Engineer: The target is TsaE, a tRNA threonylcarbamoyladenosine biosynthesis protein from Legionellaceae.

Its sequence is: MIHSENDKILNYDLPDEKSSVYFAQQLALCLFAPLIITFHGEIGAGKTTIIRAMLRSLGVESAIKSPTFSLVESYQCRVMDVHHFDLYRIHSEDELDYLGFRDYFTPQSICCIEWAEHAGKSLPAVDIRFKLSIKGAGRELHGTASSVAGKRILACLAGEQ

Our starting minibinder, of 64 residues, is: PPPERRLFEFGYAKAKEAGNKKAMRSVRQYYMVAKEAKKAGDTKEYDIYFNNMGRVVKKVVAAQ

Where does it sit?

Analyst: Its second and third helices cover the target's Leu29 to Pro34 stretch and nearby surfaces around Val79, Pro107 and Arg152. All structures and outcomes here are computed, not measured.

Engineer: Call the best design so far the incumbent, and make each substitution on it. Is the I48K version a better binder than the start?

Analyst: No, it's predicted to be poorer. Binder Ile48, in helix 3, rests against target Pro34 and Pro107, whereas the lysine design has no reliable placement. A charge probably suits those nonpolar rings badly.

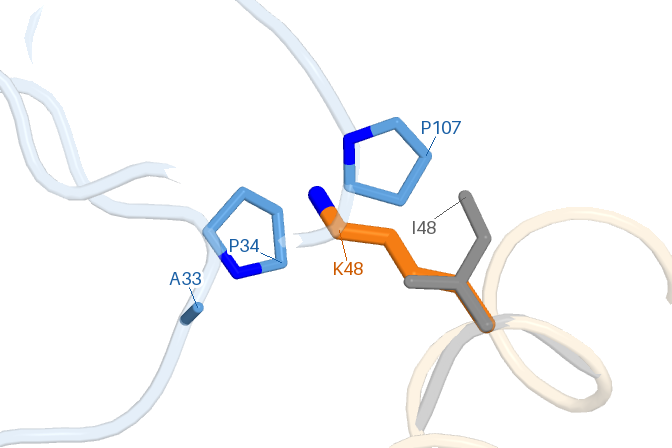
I48K overlaid on the earlier pose, with the old side chain gray, the new one orange, and target Ala33, Pro34 and Pro107 blue. The close-ups each come from a single predicted structure, whose polar contacts are dashed; the description keeps to bonds found in a majority of the models.

Engineer: How does R28F affect the thermodynamic favorability of binding?

Analyst: It drops sharply in the prediction. Binder Arg28, in helix 2, lies against target Gln161, and phenylalanine leaves the docking uncertain. That contact hardly explains so large a loss.

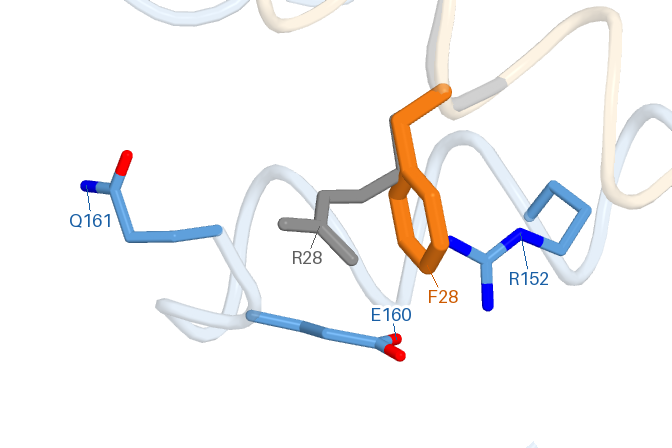
R28F overlaid on the earlier pose, near target Arg152, Glu160 and Gln161.

Engineer: Does Y49A raise, lower or preserve binding?

Analyst: It's expected to lower it. Binder Tyr49, in helix 3, touches target Pro34. With alanine no dependable pose emerges, perhaps because the ring's support is gone.

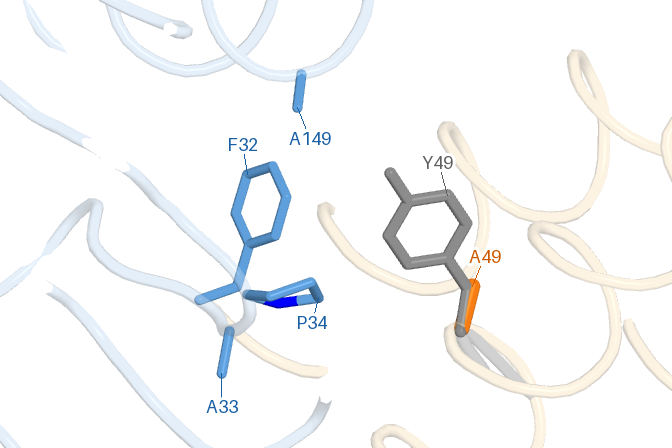
Y49A overlaid on the earlier pose, near target Phe32, Pro34 and Ala149.

Engineer: Would V33W hurt the binder's grip?

Analyst: Yes, predicted binding weakens greatly. Binder Val33, in helix 2, nestles against target Phe32 and Arg152. The tryptophan design has no clear placement, suggesting too little room for its rings.

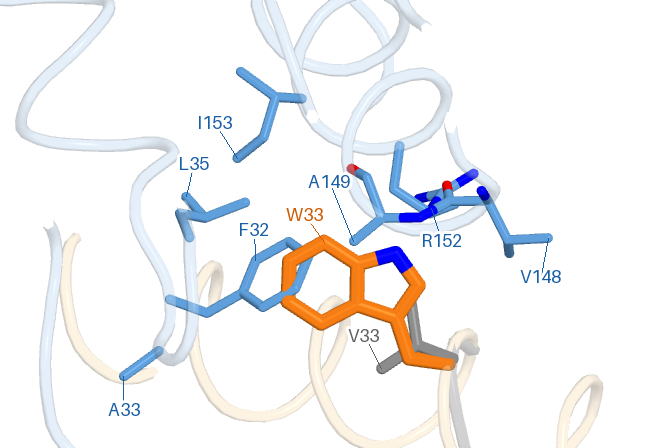
V33W overlaid on the earlier pose, near target Phe32, Val148 and Arg152.

Engineer: Could K59S boost affinity?

Analyst: Yes, a boost is predicted, and this becomes the incumbent. In binder helix 3, Lys59 leans on target Val79, while serine hydrogen-bonds to target Arg78. Removing a positive charge near that arginine may also help.

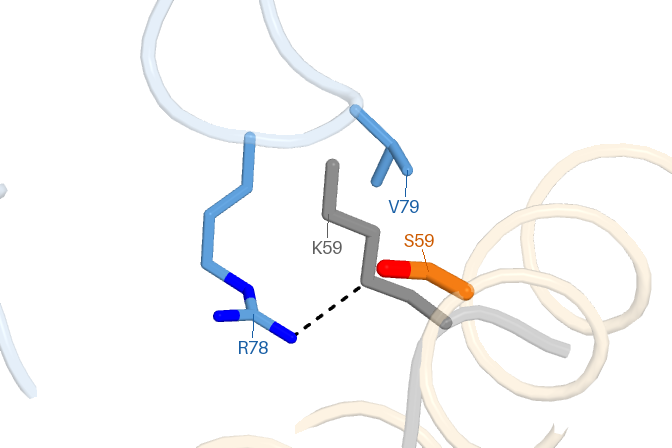
K59S beside target Arg78 and Val79.

Engineer: Good or bad for binding: Y30F?

Analyst: Very bad, by the prediction. Binder Tyr30, in helix 2, contacts target Phe32 and Ala33 and hydrogen-bonds to the Ala33 backbone. Phenylalanine lacks only the hydroxyl yet docks unreliably, so that bond appears important.

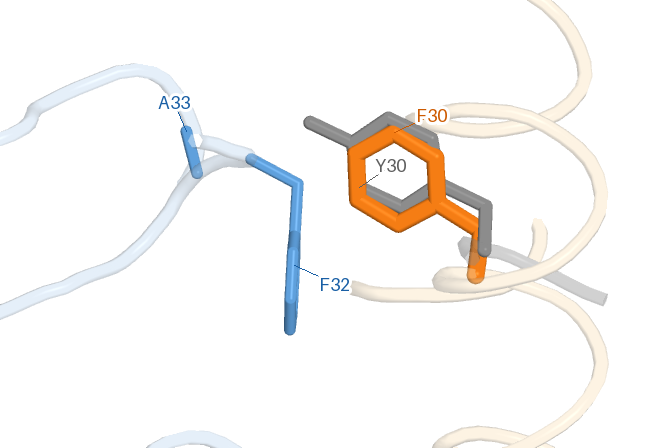
Y30F beside target Phe32 and Ala33.

Engineer: Is the Y49S design a better binder than the incumbent?

Analyst: No, it's predicted to be far poorer, with an uncertain pose. Binder Tyr49 only grazes the target around Pro34 and Ala149 here, so contacts don't explain the size of the loss. Its ring might brace the binder itself.

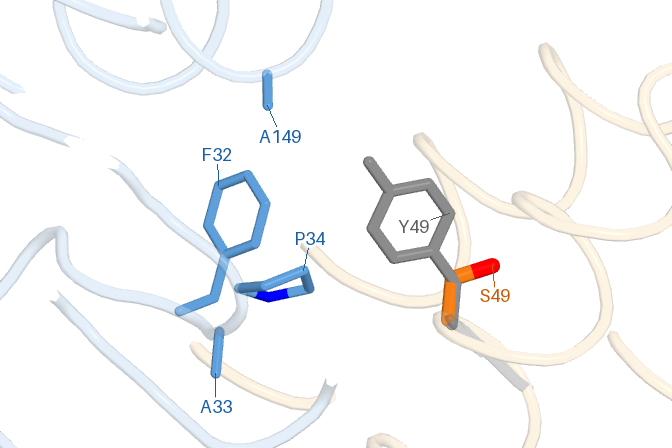
Y49S overlaid on the earlier pose, near target Phe32, Pro34 and Ala149.

Engineer: What does M32E do to the favorability of binding?

Analyst: Computed favorability goes up, so it's carried forward. Both side chains, in binder helix 2, lie against target Arg152, and binder Arg55 loses its packing with target Val79. Glutamate may complement Arg152's charge, though no salt bridge appears.

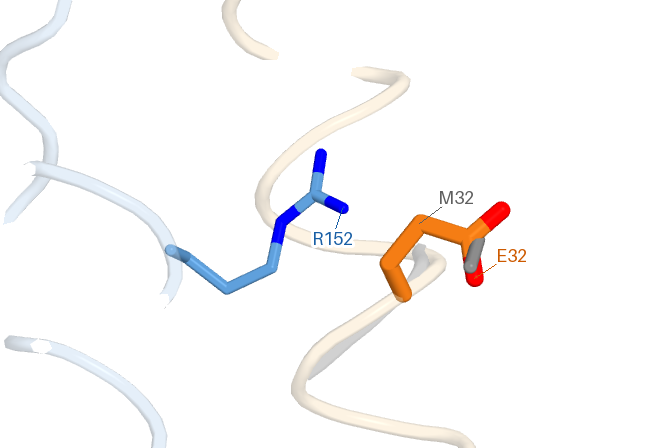
M32E beside target Arg152.

Engineer: Consider Y30R. Is binding raised, lowered or preserved?

Analyst: Greatly lowered, as modelled. Binder Tyr30 offers a ring to target Phe32 and a hydrogen bond to the Ala33 backbone, while arginine yields no trustworthy pose. A flexible, charged donor apparently cannot replace that combination.

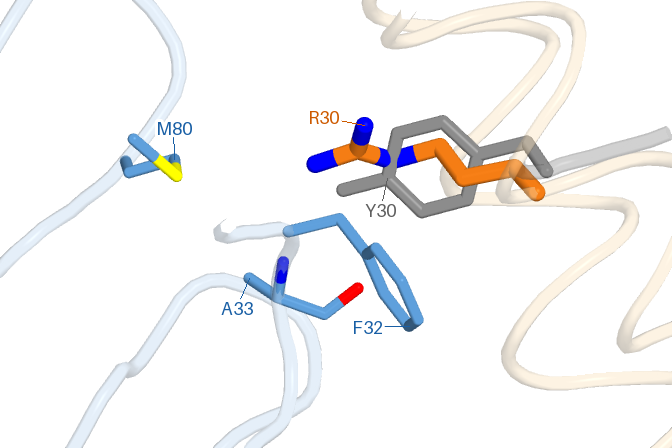
Y30R beside target Phe32, Ala33 and Met80.

Engineer: Would E36D loosen the grip?

Analyst: No, predicted binding holds steady, and the incumbent stays. In binder helix 2, Glu36 touches target Val148, whereas aspartate forms a salt bridge with target Arg152. Losses may offset that: binder Gln29 loses its hydrogen bond to that arginine, Glu32 its packing there, and Tyr30 its packing with target Ala33. Binder Lys22 also nears the like-charged target Arg78.

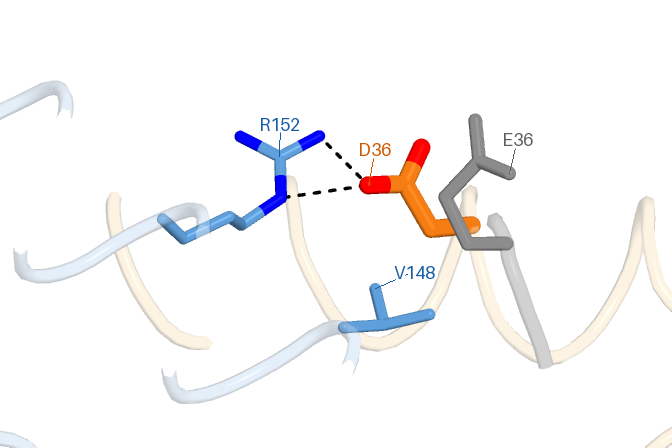
E36D beside target Val148 and Arg152.

Engineer: Could Q29N strengthen binding?

Analyst: Yes, it's expected to, making this the incumbent. In binder helix 2, asparagine keeps glutamine's contact with target Phe32 and hydrogen bond to Arg152, but loses the packing against Arg152 and the bond to the Cys30 backbone. Binder Val33 gains contact with target Val148 and Ala149, so the shorter amide may let the helix settle closer.

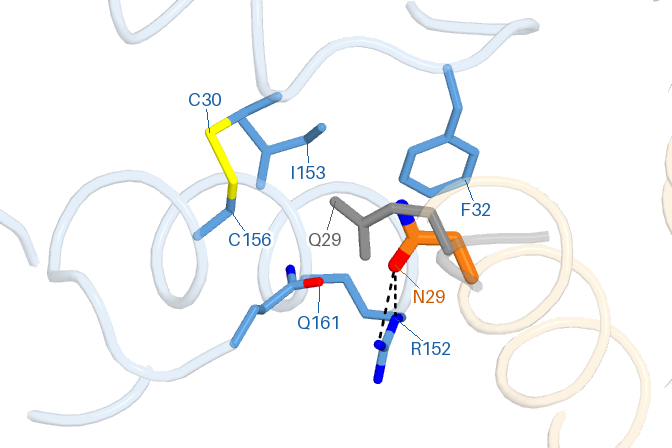
Q29N beside target Cys30, Phe32 and Arg152.

Engineer: Is I48W good or bad for binding?

Analyst: The prediction is very bad. Binder Ile48's fit against target Pro34 and Pro107 gives way to an unsettled pose. Since lysine also fares worse, the spot seems to need something both compact and nonpolar.

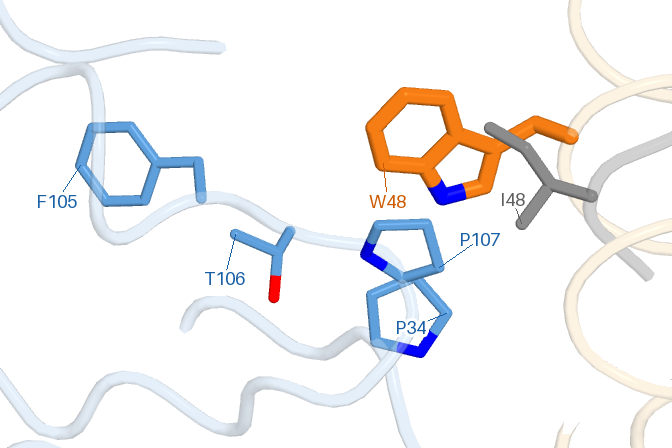
I48W beside target Pro34, Phe105 and Pro107.

Engineer: Does R25I make a better binder than the incumbent?

Analyst: Yes, a far better one in the prediction, and it's kept. In binder helix 2, Arg25 at this stage hydrogen-bonds to the target's Leu29 backbone. Isoleucine instead sits against target Leu29 and Gln161, and binder Asn29 gains a bond to the target's Cys30 backbone. Nonpolar packing against leucine plausibly seats the helix better.

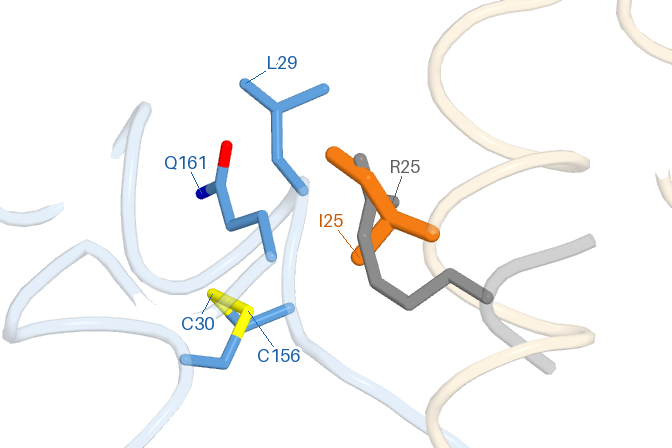
R25I beside target Leu29, Cys30 and Gln161.

Engineer: How does the favorability of binding respond to K22Q?

Analyst: It's computed to be unaffected, so lysine stays. Either residue, in binder helix 2, meets target Leu29, suggesting the charge is dispensable. A new hydrogen bond from binder Asn20 to target Arg78 brings no evident gain.

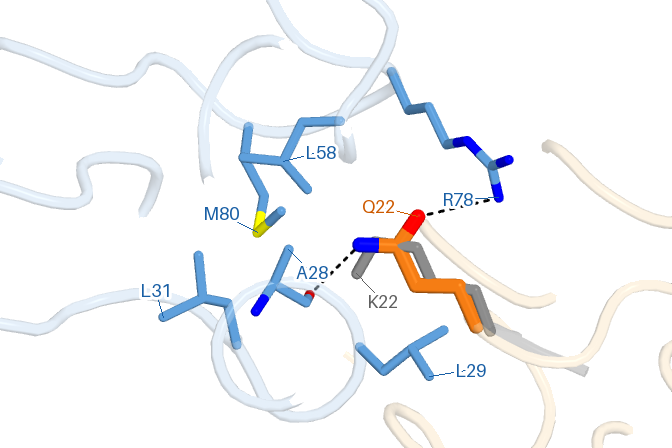
K22Q beside target Leu29 and Arg78.

Engineer: Does K21A raise, lower or preserve binding?

Analyst: It's predicted to preserve it, leaving the incumbent in place. Binder Lys21, in helix 2, only brushes target Gln161, and alanine makes no lasting contact. Binder Ile25 also loses touch with Gln161, at no apparent cost.

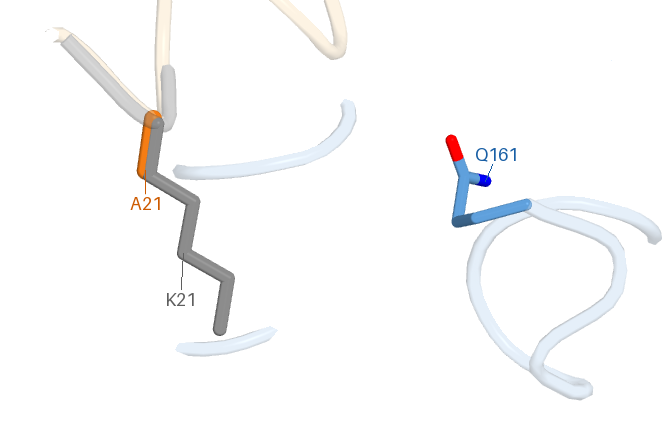
K21A beside target Gln161.

Engineer: Would R55L hurt the hold on the target?

Analyst: No, modelled binding stays level, and arginine is retained. Binder Arg55, in helix 3, now just skims target Val79 and Gln108. Leucine makes nonpolar contact with that valine, seemingly too peripheral to matter.

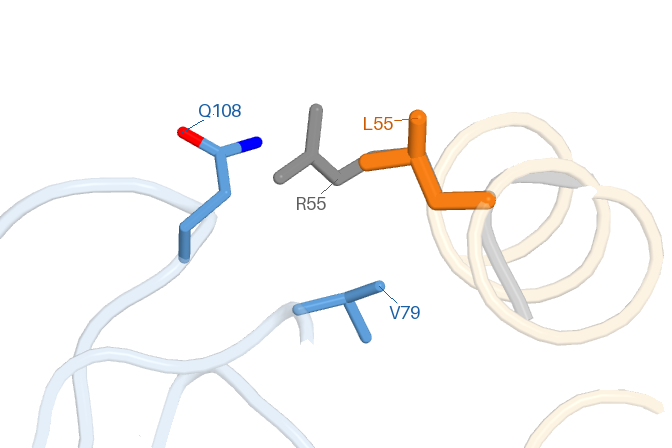
R55L beside target Val79 and Gln108.

Engineer: Could N52W increase affinity?

Analyst: No, expected affinity falls steeply. Binder Asn52, in helix 3, hydrogen-bonds to target Gln108 and the backbones of Ala33 and Pro107. Tryptophan presses against target Ala33, Val79, Met80 and Gln108 but keeps only the Pro107 bond. Extra packing apparently cannot repay the lost polar bonds.

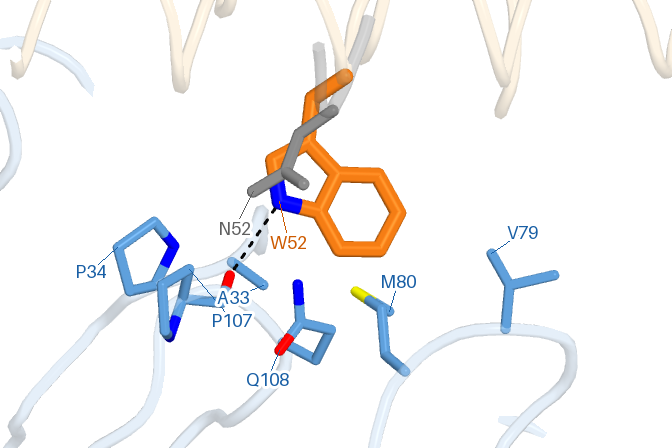
N52W beside target Ala33, Val79, Pro107 and Gln108.

Engineer: Good or bad for binding: R28N?

Analyst: Neither, as predicted, so the incumbent stands. Binder Arg28 rests on target Gln161, while asparagine scarcely reaches it or target Arg152, and binder Ile25 loses its Gln161 contact. Given phenylalanine's result in the starting design, polarity may matter more here than length.

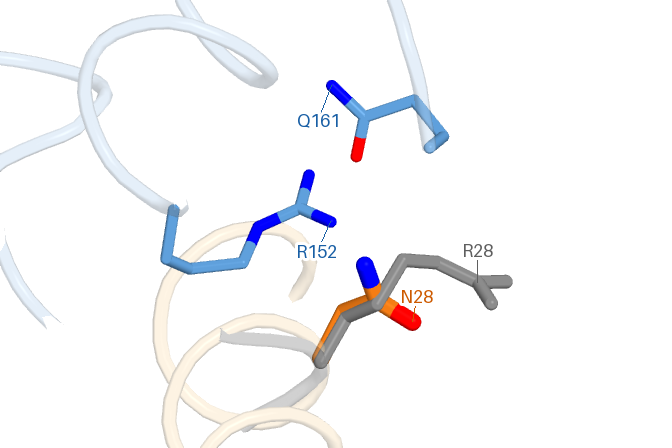
R28N beside target Arg152 and Gln161.

Engineer: Is the E32M design a better binder?

Analyst: No, they're predicted to be on par, and glutamate stays. Both residues lie against target Arg152. Binder Arg28 gains a hydrogen bond to target Gln161 as binder Ile25 loses contact with it. Glutamate's earlier advantage therefore seems to depend on the surrounding sequence.

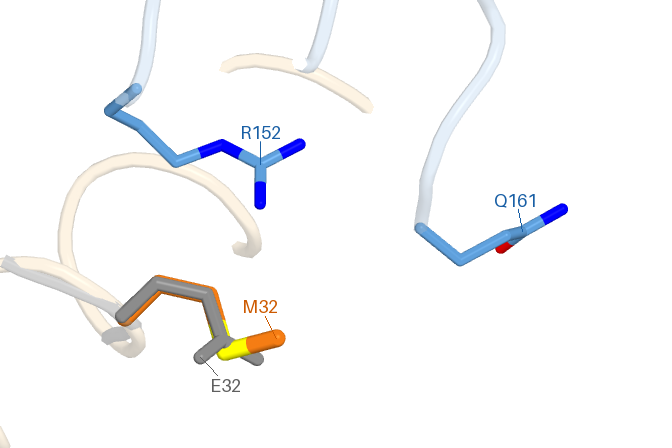
E32M beside target Arg152 and Gln161.

Engineer: Which design is best overall?

Analyst: The one carrying R25I/Q29N/M32E/K59S, which has a confidently modelled interface and is predicted to bind far better than the start.

Its sequence is: PPPERRLFEFGYAKAKEAGNKKAMISVRNYYEVAKEAKKAGDTKEYDIYFNNMGRVVKSVVAAQ

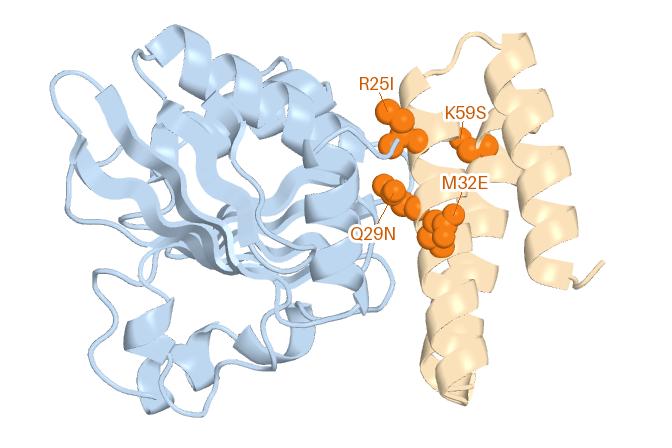
The whole final complex, with the target pale blue, the binder pale orange and the R25I/Q29N/M32E/K59S side chains as orange spheres.

Engineer: What does this target want from a binder?

Analyst: The predictions favor compact nonpolar side chains: binder Ile25 against target Leu29, Val33 against target Phe32, Val148 and Arg152, and Ile48 against target Pro34 and Pro107. They also favor well-placed hydrogen bonds to the target's backbone, from binder Asn29 to Cys30, Tyr30 to Ala33, and Asn52 to Ala33 and Pro107.

Elsewhere on the binder, they favor keeping Tyr49 despite its light contact, a polar residue at 28, and serine over lysine at 59, although serine's bond to target Arg78 is not among the final contacts. Position 32 ultimately accepts glutamate or methionine, and 21, 22, 36 and 55 tolerate the substitutions tried. They disfavor bulky aromatics at 28, 33, 48 and 52, lysine at 48, small residues at 49, and giving up Tyr30's hydroxyl-bearing ring.